Side-chain swaps in a minibinder against an EfeO-type cupredoxin-like protein

The target was an EfeO-type cupredoxin-like domain-containing protein from Candidatus Daviesbacteria.

Target sequence: MLMSKPAQPEQAQIQATQTPAPTATAEPTVREFTVVGTPFKFEPAEIKVKLGEKVKITFKNELGMHNLTIKDLNVATKNLQKDEQETVEFTADKVGSFEYNCSVPTHTEKGMIGTFVVE

Starting binder sequence: QRRSAREHEREIERLRRLTIRISRALDRIQRARRRGDRRGQRRARIALMRAYRELLEVISEDEVREFLRNNFSRAQRRLFEREKREYEREYGR

A model of the two together, with the target as the first chain:
């Protein structure tokens, strides 16, 4: 009676993947925000990110004429009209608290201000 | 005498609401014009001029041009002036 249960070699094949996938280089975290403008307000009025993060802010102007300006970081949208939007991109490369405001005359004085924090 | 911070904030809120009301009245006027809805346009013109009169309780007439420039597009400002002239023609002065 020739019943060889094949003691098959458990595994004849070695599937060791030897190629280390190059670990993606440390890409900066991308943070995306939407800021809504209405007469004399930003919503949100505060944004927090970490040092080194890439930041994308889409300013959506719902009503009135407004811009979003972060003077100390040299970031600004154009003056936008009702229902227009613009995205600005920058790297958060300085720790601190920075004001964003609408630079249309009188709007900052009426409270159109927010705080951009890099920690 | 200086006004309190709260009184100043209430004035700014009033200006915000008036800016919104003027913008909405201008939108209503444009929509009514596109539809040929003369009655609707007249109603929106009246609402616009009410908001304008309330604005004059907060800022002077001399300041209106600057306010309009800082808060409305050129097209909106032209429409405002046209509708103001039509209101004055229809209701005197």
């Amino acid at each position: 009676m020739l019943m060889s249960k094949p003691a098959q070699p458990e595994q004849a094949q070695i599937q060791a993947t030897q190629t280390p996938a190059p670990t993606a280089t440390a890409e900066p975290t991308v943070r995306e925000f939407t800021v809504v403008g209405t007469p004399f307000k930003f919503e949100p009025a505060e944004i927090k990110v970490k040092l080194g993060e890439k930041v994308k802010i889409t300013f959506k102007n719902e009503l009135g004429m407004h811009n979003l300006t972060i003077k100390d970081l040299n970031v600004a949208t154009k003056n936008l009209q009702k229902d227009e939007q613009e995205t600005v991109e920058f790297t958060a490369d300085k720790v601190g608290s920075f004001e964003y405001n609408c630079s249309v005359p009188t709007h900052t004085e009426k409270g159109m201000i927010g705080t951009f924090v890099v920690e | 005498q200086r006004r309190s911070a709260r009184e100043h904030e209430r004035e700014i809120e009033r200006l915000r609401r008036l800016t919104i009301r003027i913008s909405r009245a201008l939108d209503r006027i444009q929509r009514a014009r596109r539809r040929g809805d003369r009655r609707g346009q007249r109603r929106a013109r009246i609402a616009l001029m009410r908001a304008y009169r309330e604005l004059l309780e907060v800022i002077s007439e001399d300041e209106v041009r600057e306010f309009l420039r800082n808060n409305f597009s050129r097209a909106q400002r032209r429409l405002f002036e046209r509708e103001k002239r039509e209101y004055e023609r229809e209701y005197g002065r």

All structures and binding outcomes were computed with a model rather than measured.

The first candidate made the swap T19V in the binder's first helix, and predicted binding was greatly improved. Thr19 had rested against the target's Pro39, and Val19 did the same. The two side chains have nearly the same shape, but valine has a methyl group where threonine has a hydroxyl. The likely explanation was that a wholly nonpolar surface suited the proline ring better. Val19 was carried forward.

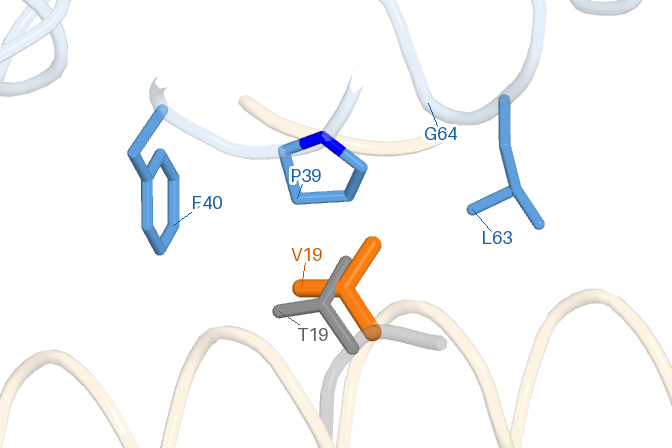
T19V beside the target's Pro39, Phe40, Leu63 and Gly64, with the old side chain in gray, the new one in orange and target residues in blue. These views use one predicted model apiece and draw its polar contacts as dashes; the description keeps to bonds found in a majority of the models.

The next candidate added L18A and Q76E, and the pair was predicted to be beneficial. Neither leucine nor alanine at binder position 18, in the first helix, kept a lasting contact with the target. In the fourth helix, Gln76 had grazed the target's Gln81, whereas Glu76 grazed its Lys82, and the binder's Ser73 lost a backbone hydrogen bond to Gln81. A negative charge near a lysine may have helped, but neither swap was tested alone. Both were kept, joining Val19 in the best design so far.

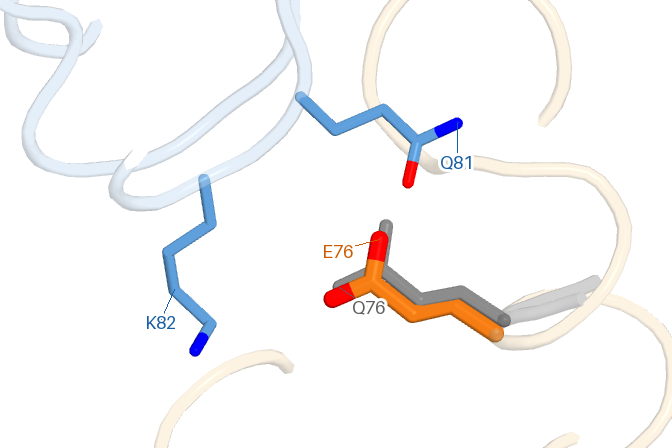
Q76E with the target's Gln81 and Lys82.

Then came R16Y with V19Y, both in the first helix, a combination computed to be highly unfavorable. The binder's Arg16 had lain against the target's Pro39, Phe40 and Lys41 and hydrogen-bonded to the Pro39 backbone, with Val19 touching the same proline. The candidate could not be placed reliably on the target, so there were no new contacts to interpret. Two bulky rings may have crowded this loop.

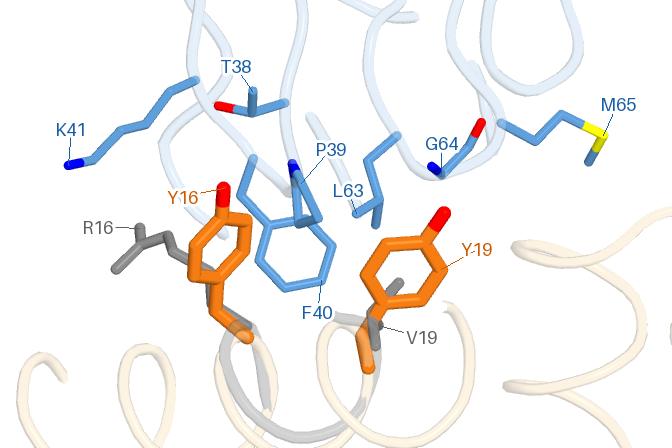
R16Y and V19Y laid onto the earlier design's pose, near target residues including Pro39, Phe40, Lys41 and Leu63.

With N71D, in the binder's third helix, predicted binding was sharply reduced. Asn71 had made a backbone-to-backbone hydrogen bond with the target's Met65 and another hydrogen bond to its His107. Asp71 kept both and also pressed against the histidine, so the contacts did not explain the loss. One possibility was the cost of drawing a charged carboxylate out of water into a site that had held a neutral amide.

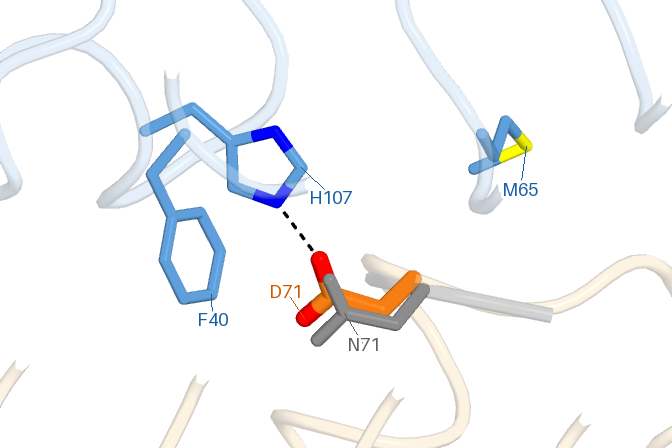
N71D among the target's Phe40, Met65 and His107.

The single swap R16M was predicted to be deleterious. The binder's Met16 still reached the target's Pro39 and Phe40, but it gave up arginine's contact with Lys41 and its hydrogen bond to the Pro39 backbone. Arginine had placed a positive charge close to that lysine, which would ordinarily be a liability. Apparently its reach and hydrogen bonding were worth more than relief from the repulsion.

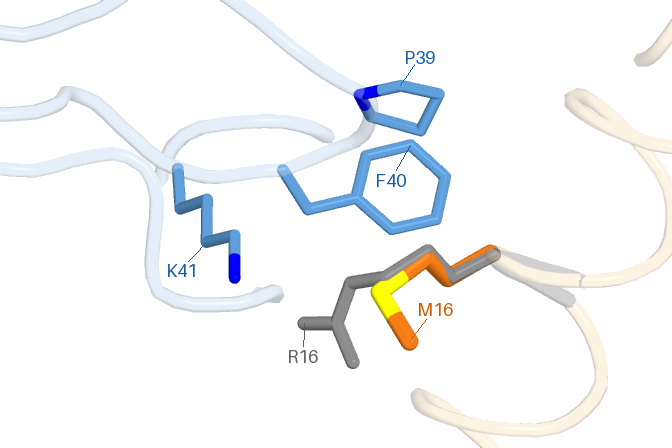
R16M alongside the target's Pro39, Phe40 and Lys41.

A candidate carrying V19T, a return to the starting residue, was predicted to bind much more weakly. Threonine touched the target's Pro39 just as valine had, and a new contact between the binder's Leu15 and the target's Lys110 did not compensate. The comparison had now run in both directions, supporting the inference that a methyl suited this spot better than a hydroxyl.

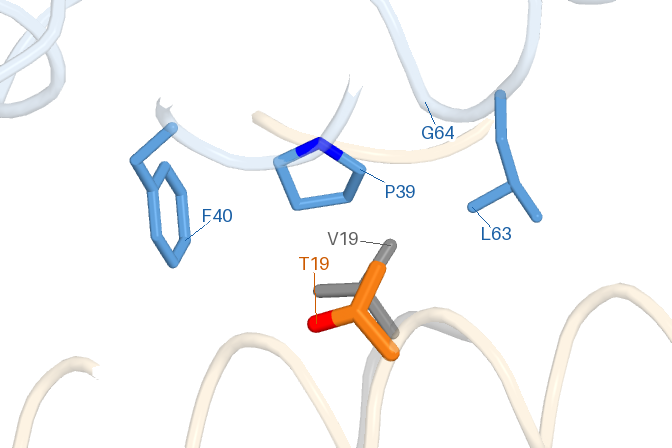
V19T with the target's Pro39, Phe40, Leu63 and Gly64.

Pairing I20L in the first helix with R69D in the third left predicted binding essentially unchanged. Ile20 had spanned the target's Pro39 and Leu63, while Leu20 met only Leu63. That target leucine also lost contact with the binder's Ser23 and gained it with Val19, and the binder's Leu15 reached the target's Lys110, so gains and losses may have balanced. Binder position 69 only skimmed the target's Met65, whichever charge it bore. Neither swap was kept.

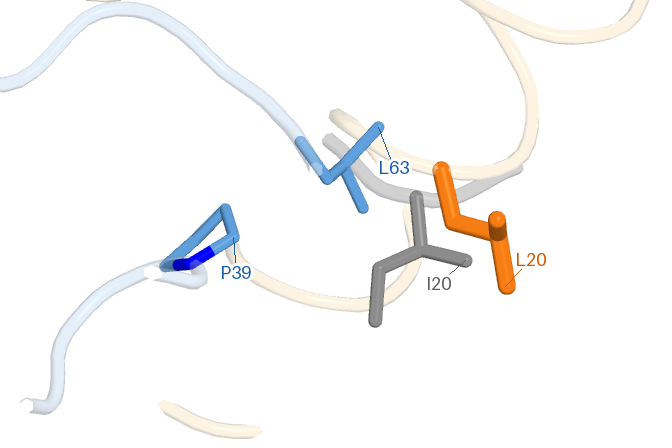
I20L next to the target's Pro39 and Leu63.

S23L together with N71S was computed to be very unfavorable. In the first helix, Ser23 had touched the target's Leu63, and Leu23 extended to Gly64 as well. Ser71 still hydrogen-bonded to the target's His107 and lay against it, but the backbone bond with Met65 was gone. The binder shifted on the target, picking up contacts along its first helix while its Asn70 lost a backbone hydrogen bond to His107. Extra packing seemed a poor trade for those bonds, although the blame could not be divided between the swaps.

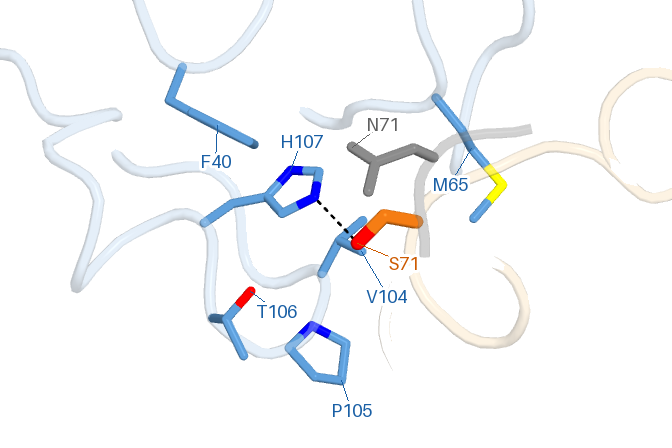
N71S with target residues including Phe40, Met65, Pro105 and His107.

For A18I with V19Y, predicted binding was greatly reduced. Binder position 18 still had no stable partner on the target. Tyr19 kept valine's contact with the target's Pro39, added Phe40 and Gly64, and hydrogen-bonded to the backbone of Met65. These richer contacts did not account for the result. The ring may have been too large to sit comfortably, which would fit both candidates that contained it, but tyrosine was not tested alone.

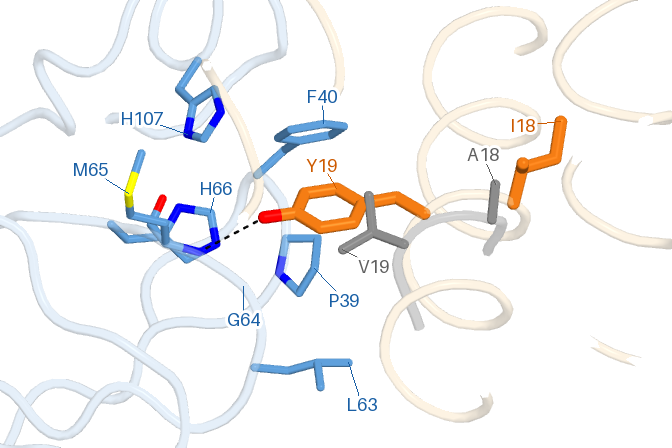
V19Y and A18I, with target residues including Pro39, Phe40, Gly64 and Met65.

The swaps N71R and E76I were predicted to be strongly deleterious. The binder's Asn71 had bonded to the target's Met65 and His107, and Glu76 had lightly touched the target's Lys82, but no dependable arrangement emerged for the new complex. A long, charged arginine plausibly fitted badly where a compact amide had been, though losing the glutamate may also have mattered.

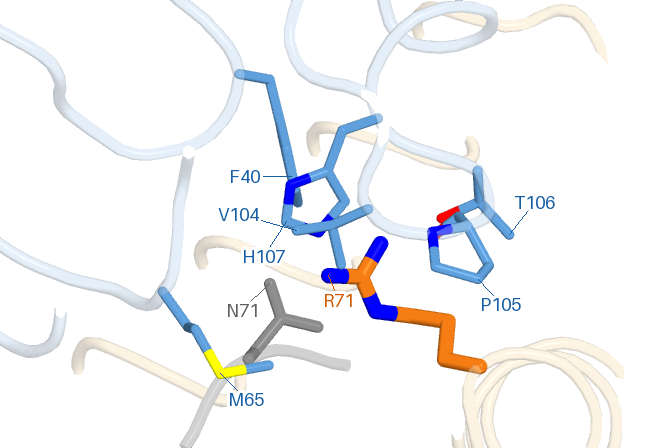
N71R laid onto the earlier design's pose, near target residues including Phe40, Met65 and His107.

Next, R16L gave a candidate predicted to bind far more weakly. Of arginine's partners on the target, Pro39, Phe40 and Lys41, leucine retained only Pro39, and without the hydrogen bond. Farther along the helix, the binder's Ile20 came away from Pro39 and its Ser23 from the target's Leu63. Methionine had kept the Phe40 contact and suffered less, suggesting that length mattered here and that a shorter, branched side chain could not span the loop.

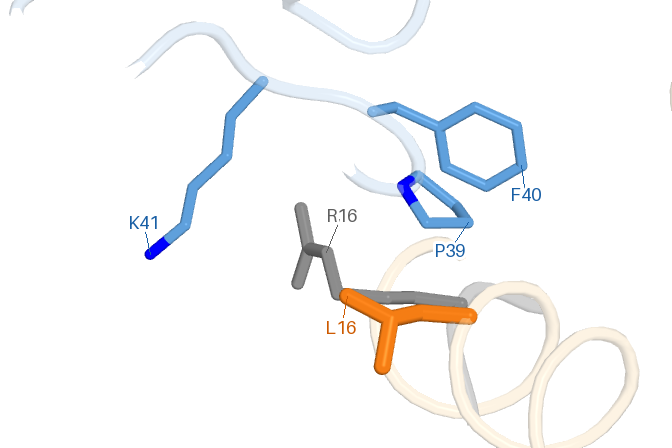
R16L beside the target's Pro39, Phe40 and Lys41.

Combining N71L with S73Y, in the binder loop following the third helix, was computed to be strongly unfavorable. Leu71 preserved the backbone bond with the target's Met65 and nestled against Pro39, Phe40 and His107, but could not hydrogen-bond to the histidine. Tyr73 added Met65 to serine's contact with the target's Gln81. Meanwhile, the binder's Arg16 lost its packing with Phe40, and its Ile20 with Pro39. The larger residues may have disturbed their neighbors as well as sacrificing a polar bond.

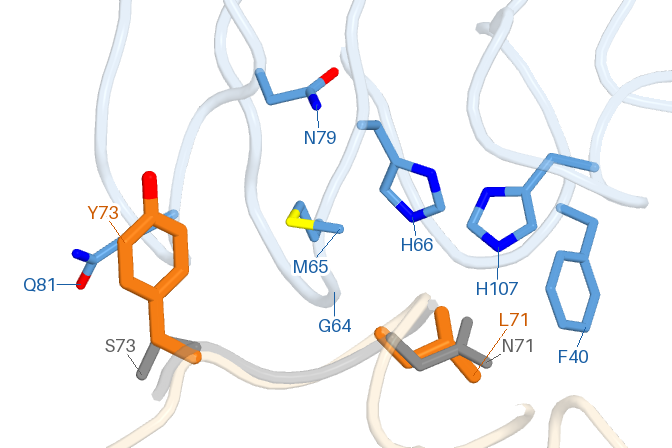
N71L and S73Y among target residues including Phe40, Met65, Gln81 and His107.

With I20M and F72L, predicted binding was reduced by a wide margin. The binder's Met20 held on to the target's Leu63 but lost Pro39. In the binder's loop, Phe72 had brushed the target's Met65, and Leu72 brushed Gln81 instead. Leu20 had also lost Pro39 in a candidate that broke even, so that contact alone was a weak explanation. Phenylalanine might have supported the binder's own structure, but the two swaps were not separated.

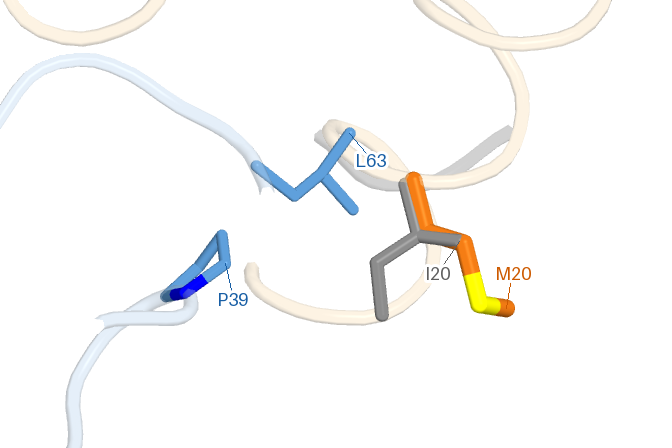
I20M with the target's Pro39 and Leu63.

Another candidate joined R16Q to N70I and was predicted to be highly deleterious. Gln16 kept much of arginine's role, including the bond to the target's Pro39 backbone and contact with Pro39 and Phe40, though not Lys41. In the third helix, Asn70 had sat against the target's Val104 and Pro105, with its backbone bonded to His107. Ile70 made only glancing contacts there. Loosening this patch was a plausible cause, although the glutamine could have contributed.

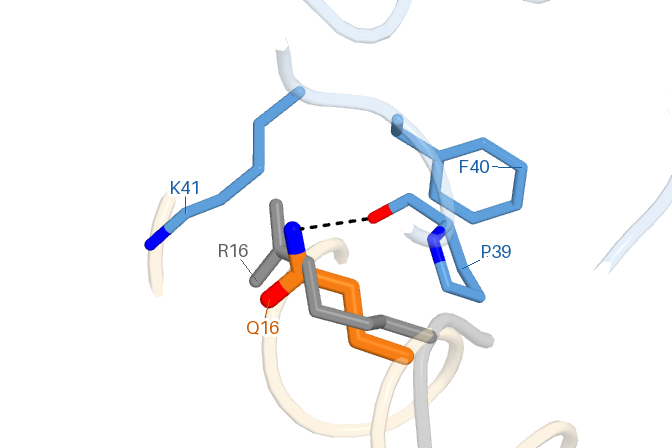
R16Q near the target's Pro39, Phe40 and Lys41.

On its own, R69L was predicted to be neutral. Like arginine, leucine scarcely reached the target's Met65. Positive, negative and nonpolar residues had now appeared at this binder position in designs that fared alike, suggesting that it contributed little to the interface. The best design so far retained Arg69.

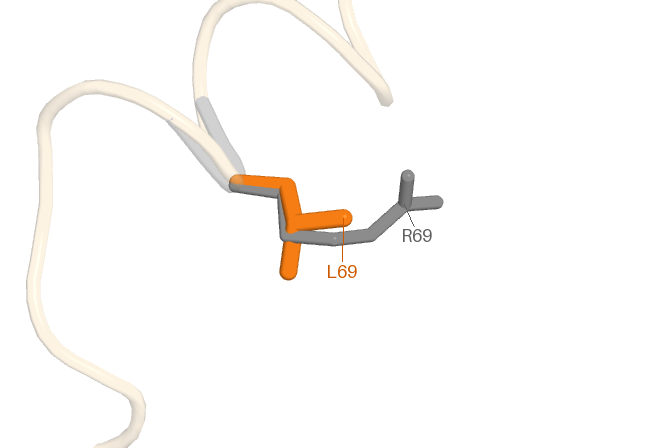
R69L on the binder, with no target residue close enough to be drawn.

S23L by itself was computed to be unfavorable. Leucine again added the target's Gly64 to serine's contact with Leu63, but the binder's Asn71 lost its backbone bond with the target's Met65. That bond had disappeared in both candidates containing Leu23, hinting that bulk on the first helix could pry the third away from its partner. The predicted loss was smaller than when N71S accompanied the swap.

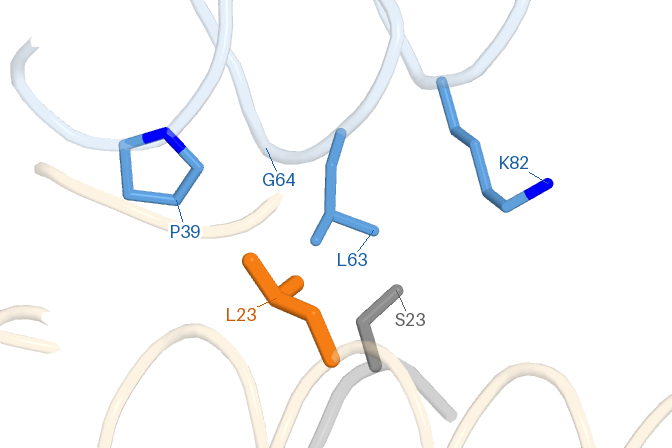
S23L with the target's Pro39, Leu63, Gly64 and Lys82.

The best design overall was therefore the second candidate, carrying L18A, T19V and Q76E. It was predicted to bind much more tightly than the starting binder, and its interface was modelled with confidence.

Final binder sequence: QRRSAREHEREIERLRRAVIRISRALDRIQRARRRGDRRGQRRARIALMRAYRELLEVISEDEVREFLRNNFSRAERRLFEREKREYEREYGR

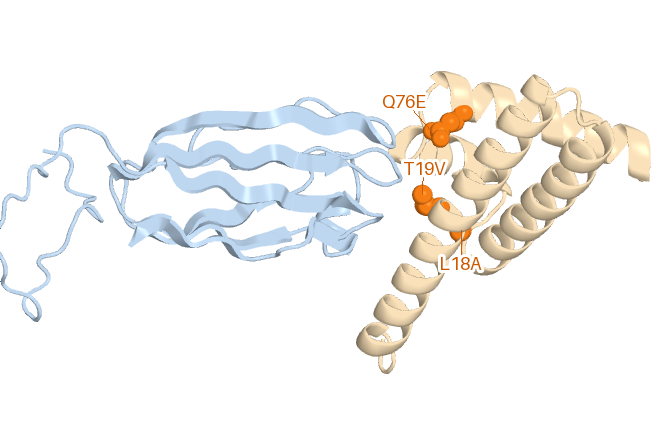
The whole final complex, with the target in pale blue, the binder in pale orange and the side chains that differ from the start as orange spheres.

For this target, the predictions favored a first helix fitted closely to the loops bearing the target's Pro39 and Leu63. On the binder, that meant a long, hydrogen-bonding arginine at 16, a compact nonpolar valine at 19, an aliphatic residue such as isoleucine at 20 and a small serine at 23. The binder's Ile12 against the target's Lys110, and its Asp27 in a salt bridge with the target's Lys82, flanked this patch but were never varied.

At the other patch, the predictions favored neutral asparagines at binder positions 70 and 71, facing the target's Met65, Val104, Pro105 and His107, with the binder's Ser73 beside the target's Gln81. Binder position 69 was tolerant, and Ala18 and Glu76 were supported only as a pair. The clearest things to avoid were threonine at 19, nonpolar replacements at 16, leucine's bulk at 23 and a negative charge at 71, while paired swaps also cast doubt on tyrosine at 19 and on other changes from 70 to 73. Added contacts alone did not ensure better predicted binding, and the clearest gain came from a small change in polarity that preserved the shape of the side chain.